# Nanobody variants against a mycobacterial secreted protein

Target, a secreted protein from Mycobacterium (possibly one domain of it): MRSVRTLTTATLVAATAFGGLGAAATAGATTKEEVAVNGTFRATSIGDWAQRNDQYFEEPTVVQTWTISSTCDTFQECHGTVTSDLGWTAPLYMSDGQMWKVKHEVPNWERCEDGTAFTGQQTFYFYPVNEYGGYQLGSSTFAGKDKTVGPSGACGQNQWLDIAMPLRLDKLS

Starting nanobody, numbered sequentially rather than by an antibody scheme: QLQLVESGGGLVQAGGSMRLSCAASRNVSDFMYGWHRQAPGKQRELVAKIGEKHIFYADSVKGRFTISRDNTKNTVYLQMNSLKVEDTAVYYCAAFNKETAEVYWGQGTQVTVSS

Predicted starting complex, target first:
Amino acid sequence: MRSVRTLTTATLVAATAFGGLGAAATAGATTKEEVAVNGTFRATSIGDWAQRNDQYFEEPTVVQTWTISSTCDTFQECHGTVTSDLGWTAPLYMSDGQMWKVKHEVPNWERCEDGTAFTGQQTFYFYPVNEYGGYQLGSSTFAGKDKTVGPSGACGQNQWLDIAMPLRLDKLS
Amino acid sequence: QLQLVESGGGLVQAGGSMRLSCAASRNVSDFMYGWHRQAPGKQRELVAKIGEKHIFYADSVKGRFTISRDNTKNTVYLQMNSLKVEDTAVYYCAAFNKETAEVYWGQGTQVTVSS
């Protein structure tokens, strides 16, 4: 048998088959570990482009270091924890296969003219992006929003204060 | 991947006018733009910004400066009138991609206002 070439081809076939199909299958077959978000991130809430009640209004930019730990039960359902160097910890979750959310309270978030303060309900939401803003699983960068709302009736006003800032996450480690 | 190049700076006498330009390296009509400045020994401060629907000016320049953009040239302008010595600074162009939450900065152009 001219099997010598066939045996050499079989060796290369195994490498070629696994290389080509393995890479495609791995890329097409998302594992729940690939979906999970873990590590240390720089979280930047970009105040220069913030809005109050859907109108541009400059806010201070807030930079935080987040430590994120998460696990996924499925490709579309994950949970975990964010710890911020600003001294807060909150649950992290994703339940739609793409968008991550962190919610927590911000005591003394904003002040009325009389100096009294009220609590804000802050939601961070973000998803992994490529350099063009498209969704990209496994990216080290995320884009989203940092949105905080006050209670109805704060400072004697019926409308909620809503401050939204663009959010950027950059993985550090 | 986005580069911003400022031009138009230089020496001008108080009361004079100057126009700064910021050329973007590619078509980014959906980006937002701003001008910042940094005087010697001071922190960088916002001067003006232009978004899709809104324009903002710092109080110190309101009525004297005008931000505008020409999307066909990928260029943002800052028209500075009635210049004061206090306007002396390095002026930086900034761009913001709301889809990636990325901020881009130019290298700056010097504006010197002499009395």

All structures and outcomes here were predicted by computation, and none was measured.

## CDR1 and CDR3 around target Trp49

The first variant carried M32I in CDR1, where the binder's Met32 lay against target Trp49 and Tyr56. It was dropped, with far worse predicted binding than the starting design, which remained the incumbent. No reliable complex emerged, so there were no new contacts to inspect. Isoleucine branches next to the backbone and may have fitted these surroundings less easily than flexible methionine.

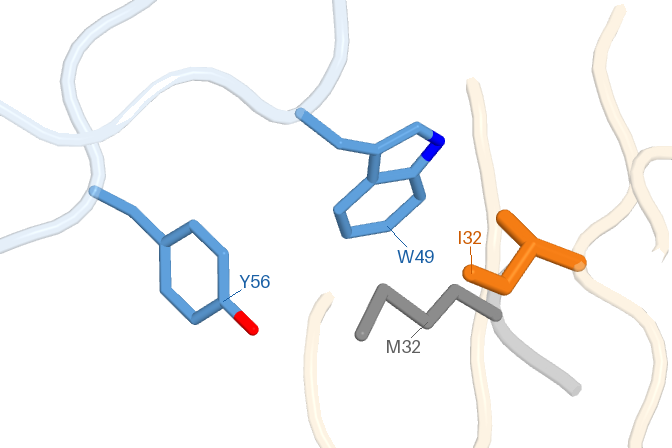
M32I beside target Trp49 and Tyr56, with the old side chain in gray, the new one in orange and target residues in blue. The close-ups each come from a single predicted structure, whose polar contacts are dashed; a bond that most other predictions lack is treated as absent in the text.

M32I/E102Y paired that mutation with a change to CDR3 Glu102, which rested on target Arg168 and formed a salt bridge with it. As a result of the pair, much predicted affinity was lost. The binder's placement was again uncertain. Tyrosine cannot form the salt bridge, but M32I alone had already been costly, so the effect of E102Y could not be separated.

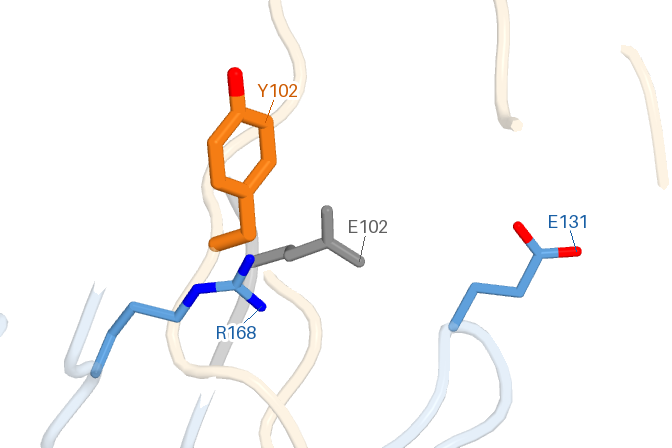
E102Y near target Glu131 and Arg168, with the variant overlaid on the earlier design's pose.

Y33V shortened CDR1 Tyr33, which only grazed target Trp49. With Y33V on the binder, modelled binding was down against the incumbent. The variant had no dependable docked position. A small, branched side chain may have given the loop less support than the ring had.

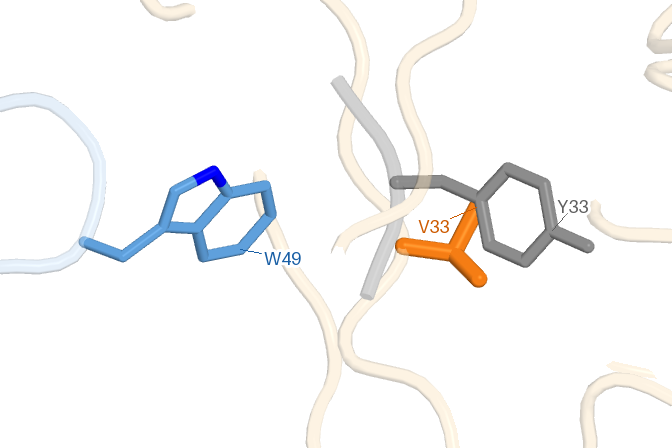
Y33V next to target Trp49.

Y33R put a long, positive side chain in place of the same tyrosine at the fringe of target Trp49. Here was the verdict: the variant was predicted to bind about as well as the incumbent, and it was not kept. Arg33 also just brushed the tryptophan. Its length and flat end group perhaps stood in for a ring better than valine could.

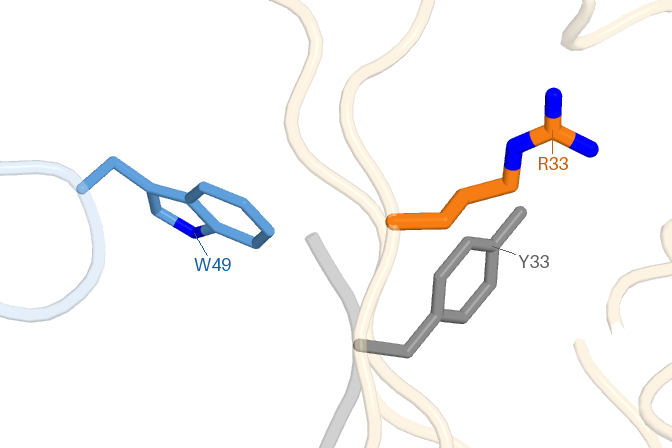
Y33R next to target Trp49.

F96Y added a hydroxyl to CDR3 Phe96, which nestled among target Ile46, Trp49 and Pro166. Placed in the incumbent, it seemed highly unfavorable to predicted binding. The complex could not be modelled with confidence. A hydroxyl among these nonpolar side chains would probably crowd them, or shed water without finding a hydrogen-bond partner.

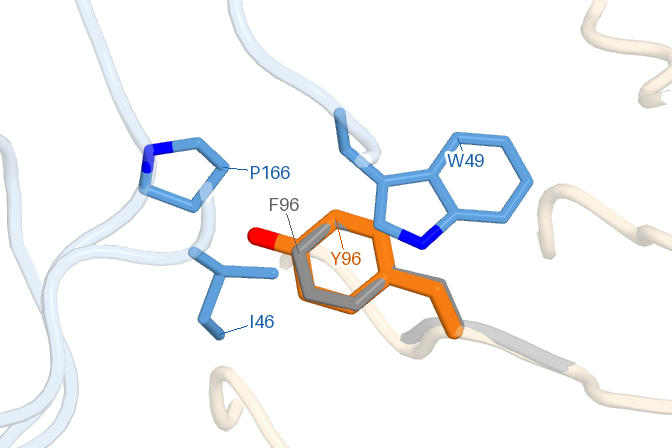
F96Y among target Ile46, Trp49 and Pro166, with the variant overlaid on the earlier design's pose.

M32V shortened the binder methionine that met target Trp49 and Tyr56. The variant was a drop, expected to bind far worse. No trustworthy interface was obtained. Valine shares isoleucine's early branch, which suggested that the starting design accommodated that shape poorly here.

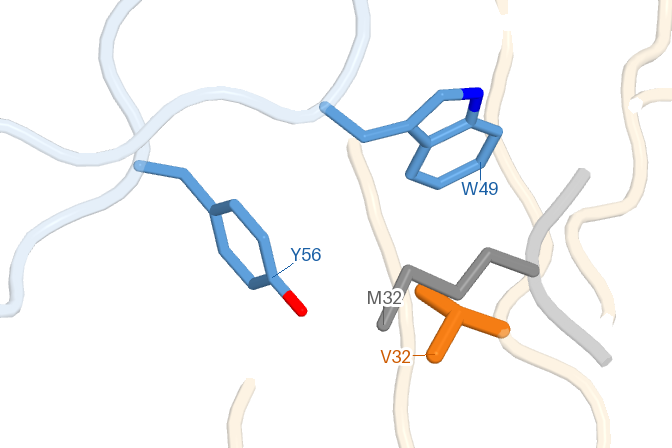
M32V beside target Trp49 and Tyr56.

Y33F removed the hydroxyl from the binder's Tyr33, a marginal neighbor of target Trp49. As a result, predicted affinity was gained, and this variant became the incumbent. Phe33 made equally little contact, so direct interactions did not explain the gain. A ring without a polar tip may have settled better within the nanobody.

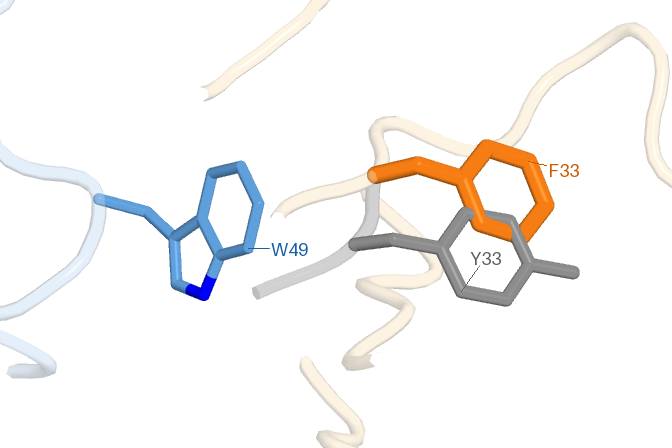
Y33F next to target Trp49.

F96W/A101V enlarged two CDR3 residues: Phe96, now against target Trp49 and Pro166, and Ala101, against target Arg168. With these on the binder, computed binding fell steeply relative to the incumbent. The pose was too uncertain to read. Tryptophan may have overfilled the space, in keeping with F96Y, but A101V could also have contributed.

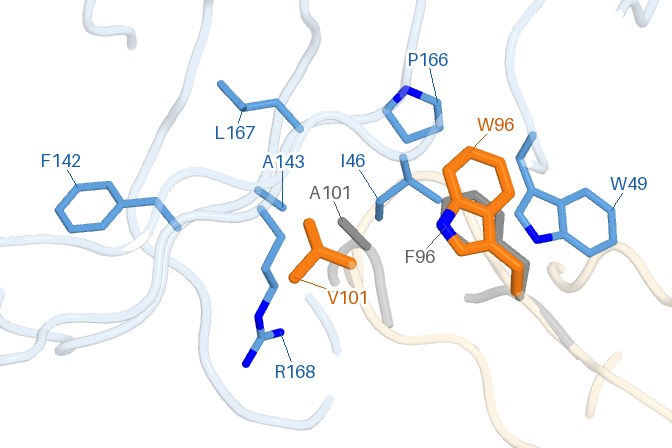
F96W/A101V overlaid on the earlier design's pose, with target residues including Ile46, Trp49, Pro166 and Arg168.

V103T exchanged a methyl for a hydroxyl on CDR3 Val103, which in the incumbent only skimmed target Ile46 and Trp49. The upshot was better predicted binding, and V103T was carried forward with Y33F. Thr103 pressed against target Trp49 and hydrogen-bonded to it, while the binder's Ala94 also came into contact with that ring. Threonine probably suited the site by keeping valine's shape while offering a partner for the indole NH.

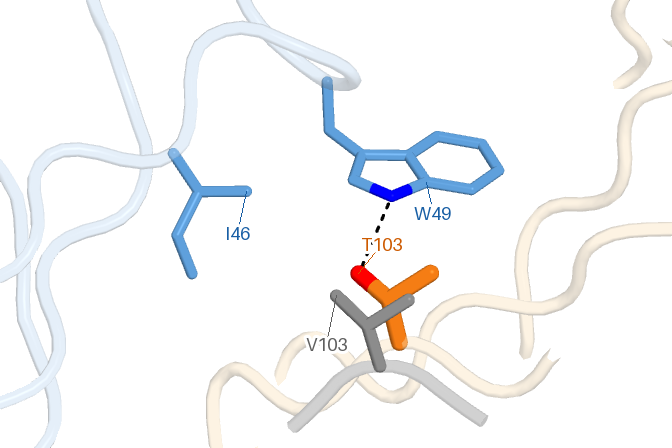
V103T beside target Ile46 and Trp49.

M32I was then made in the Y33F/V103T incumbent, where Met32 still lay on target Trp49 and Tyr56. In this setting it seemed favorable to predicted binding, and it was kept. Ile32 touched the same two rings, so its contacts did not account for the reversal. The changes at binder positions 33 and 103 may have adjusted the fit around the tryptophan enough for a stiffer, branched side chain to be useful.

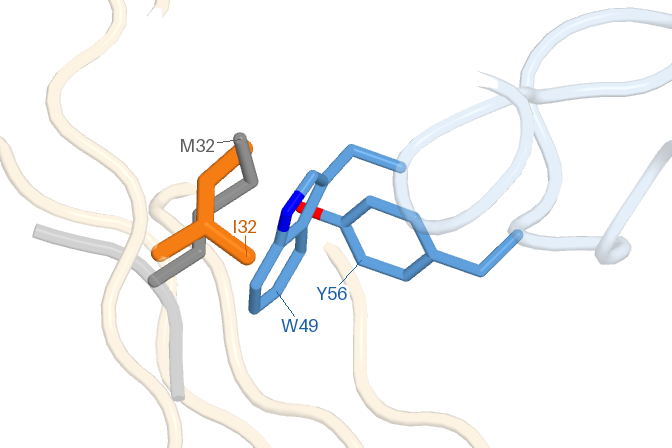
M32I in the Y33F/V103T background, beside target Trp49 and Tyr56.

## CDR2 along the target loop at Tyr56

H54K/F56R introduced two positive side chains into CDR2. The binder's His54 had hydrogen-bonded to the backbone of target Asp54, and both it and the binder's Phe56 had leaned on target Tyr56. The variant was a keeper, predicted to bind far better, and became the incumbent.

Binder Lys54 retained the backbone bond, added a hydrogen bond to target Gln51 and lay along target Asp54 and Tyr56. Binder Arg56 bonded to the backbone of target Tyr56 and contacted both that residue and target Phe57. Nearby, binder Lys49 gained contact with target Glu58, and binder Gly51 formed a backbone hydrogen bond to target Tyr56. Long, positive hydrogen-bond donors plausibly suited this acidic loop, although the variant did not reveal each mutation's share.

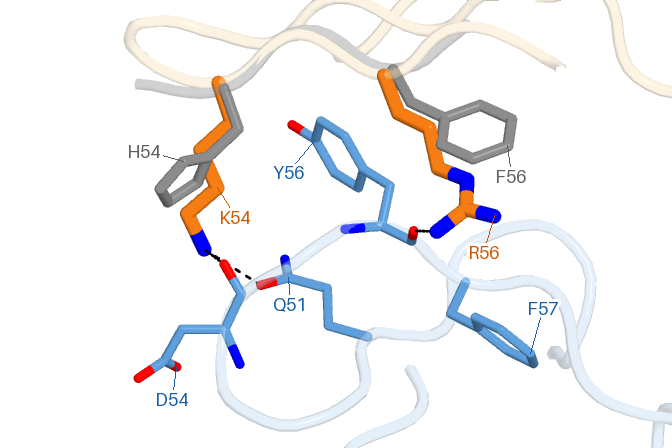
H54K/F56R against target Gln51, Asp54, Tyr56 and Phe57.

R56Y replaced the binder arginine that bonded to the backbone of target Tyr56 and lay across Tyr56 and Phe57. As a result, predicted affinity was neither gained nor lost, and arginine stayed. The new tyrosine touched only target Tyr56, without the hydrogen bond, and binder Lys49 no longer packed against target Glu58. Those contacts were apparently dispensable, or aromatic packing made up for them.

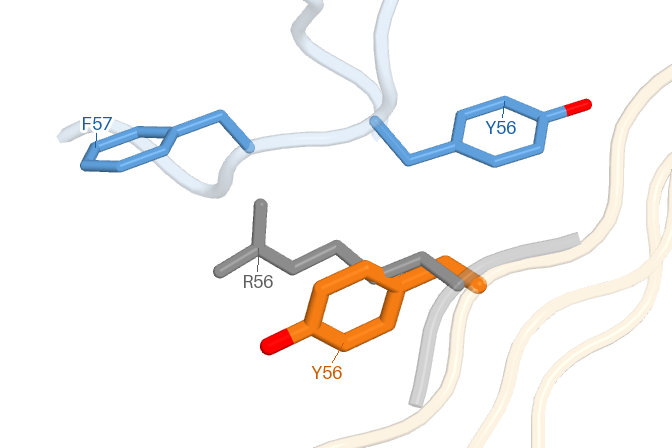
R56Y beside target Tyr56 and Phe57.

I50V trimmed one carbon from CDR2 Ile50, which scarcely reached target Tyr56. With I50V on the binder, modelled binding was flat against the incumbent, so isoleucine was retained. Val50 was just as peripheral, suggesting that the missing carbon had done little at the interface.

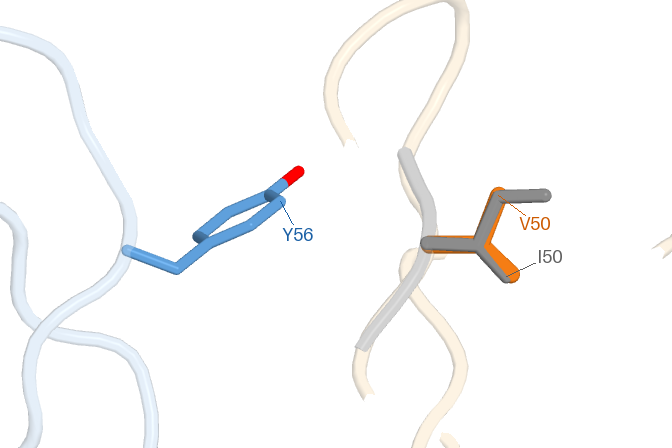
I50V near target Tyr56.

## CDR2 and CDR3 across the site

K54N/T103I altered two hydrogen-bonding residues of the binder. Lys54 had bonded to target Gln51 and the Asp54 backbone, and Thr103 to target Trp49. The verdict on this variant was far weaker predicted binding, and it was set aside. No convincing pose was found. Asparagine lacks lysine's reach and charge, and isoleucine lacks threonine's hydroxyl, so either or both could have been responsible.

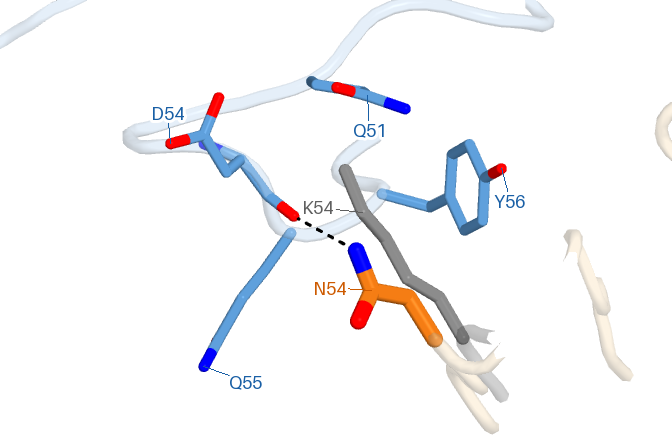
K54N, from K54N/T103I, with target Gln51, Asp54, Gln55 and Tyr56.

G51L/A95T added bulk at CDR2 Gly51, whose backbone bonded to target Tyr56, and at CDR3 Ala95, which lightly brushed target Trp49. In the incumbent, the pair appeared strongly unfavorable to computed binding. Binder Leu51 rested on target Tyr56 without the backbone bond, and Thr95 remained marginal. Binder Lys49 and Lys54 lost their packing against target Glu58 and Asp54, respectively. Leucine may have wedged CDR2 away from the target loop, though a cost from A95T could not be excluded.

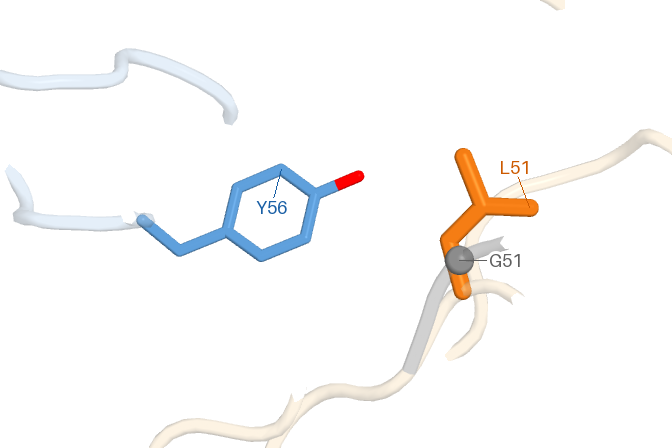
G51L, from G51L/A95T, beside target Tyr56.

K54Y changed only the binder lysine that bonded to target Gln51 and the Asp54 backbone and lay along Asp54 and Tyr56. This variant was dropped, as it was predicted to bind far worse. The tyrosine settled against target Gln55 and Tyr56 but made neither hydrogen bond. The binder also lost the Gly51 backbone bond and the packing of Lys49 on target Glu58. A rigid, neutral ring probably could not replace a flexible, charged donor, and the disturbance seemed to spread along CDR2.

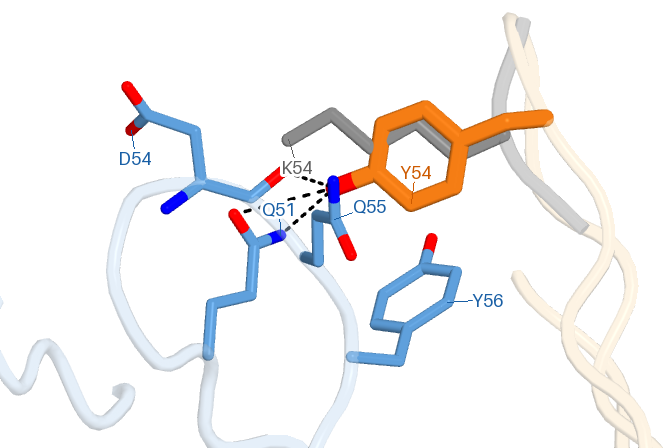
K54Y among target Gln51, Asp54, Gln55 and Tyr56.

K49Y/E99F made two charged binder residues aromatic. CDR2 Lys49 had formed a salt bridge with target Glu58, bonded to the Asp48 backbone and touched Trp49 and Tyr56, while CDR3 Glu99 had rested on target Gly133. As a result of the pair, predicted affinity was lost, and the incumbent stood. Binder Tyr49 kept the lysine's contacts except those with target Glu58, and Phe99 still met target Gly133. The binder's Gly51 backbone bond disappeared, as did the packing of its Lys54 on target Asp54. The missing salt bridge was a likely cause, but neither mutation was tested alone.

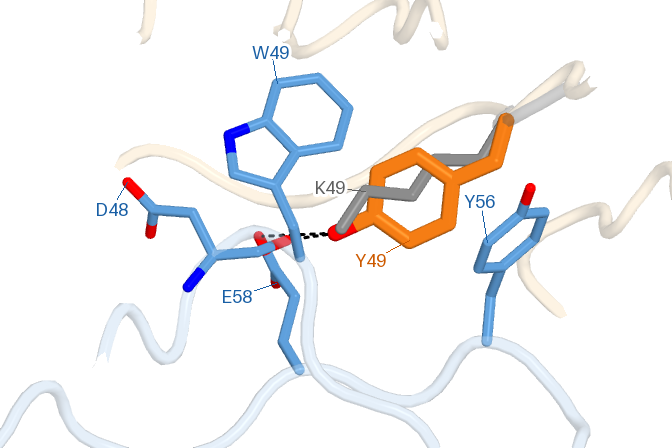
K49Y, from K49Y/E99F, with target Asp48, Trp49, Tyr56 and Glu58.

## The whole interface

The best design overall was M32I/Y33F/H54K/F56R/V103T. It had a confidently modelled interface and far better predicted binding than the start.

Final sequence: QLQLVESGGGLVQAGGSMRLSCAASRNVSDFIFGWHRQAPGKQRELVAKIGEKKIRYADSVKGRFTISRDNTKNTVYLQMNSLKVEDTAVYYCAAFNKETAETYWGQGTQVTVSS

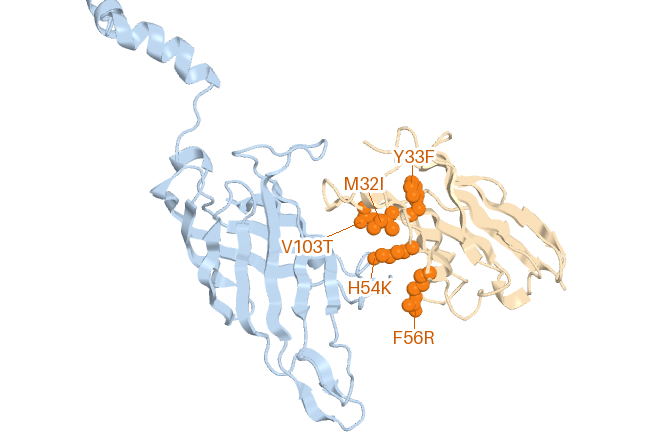
The final complex, with the target in pale blue, the binder in pale orange and the side chains of M32I/Y33F/H54K/F56R/V103T as orange spheres.

The predictions favored a binder built around target Trp49 and Tyr56. At the tryptophan, that meant nonpolar Phe96 and a small hydrogen-bonding residue, Thr103, with phenylalanine preferred at binder position 33. Binder Ile32 spanned both target rings, but was favored only once Phe33 and Thr103 were present. Binder residues 100 to 102 held target Arg168, including a salt bridge from Glu102, though their contribution was never isolated.

Along the target loop from Gln51 to Glu58, the predictions favored long, positive side chains at binder positions 49 and 54, with the clearest evidence for Lys54, and glycine at 51 for a close backbone approach. Binder position 56 accepted arginine or tyrosine, and position 50 isoleucine or valine. The predictions argued against tyrosine at 54 or 96 and against valine at 33 or, in the starting background, at 32. On the weaker evidence of paired mutations, they also discouraged added bulk at 51 or 96, loss of the charge at 49 and loss of the hydroxyl at 103.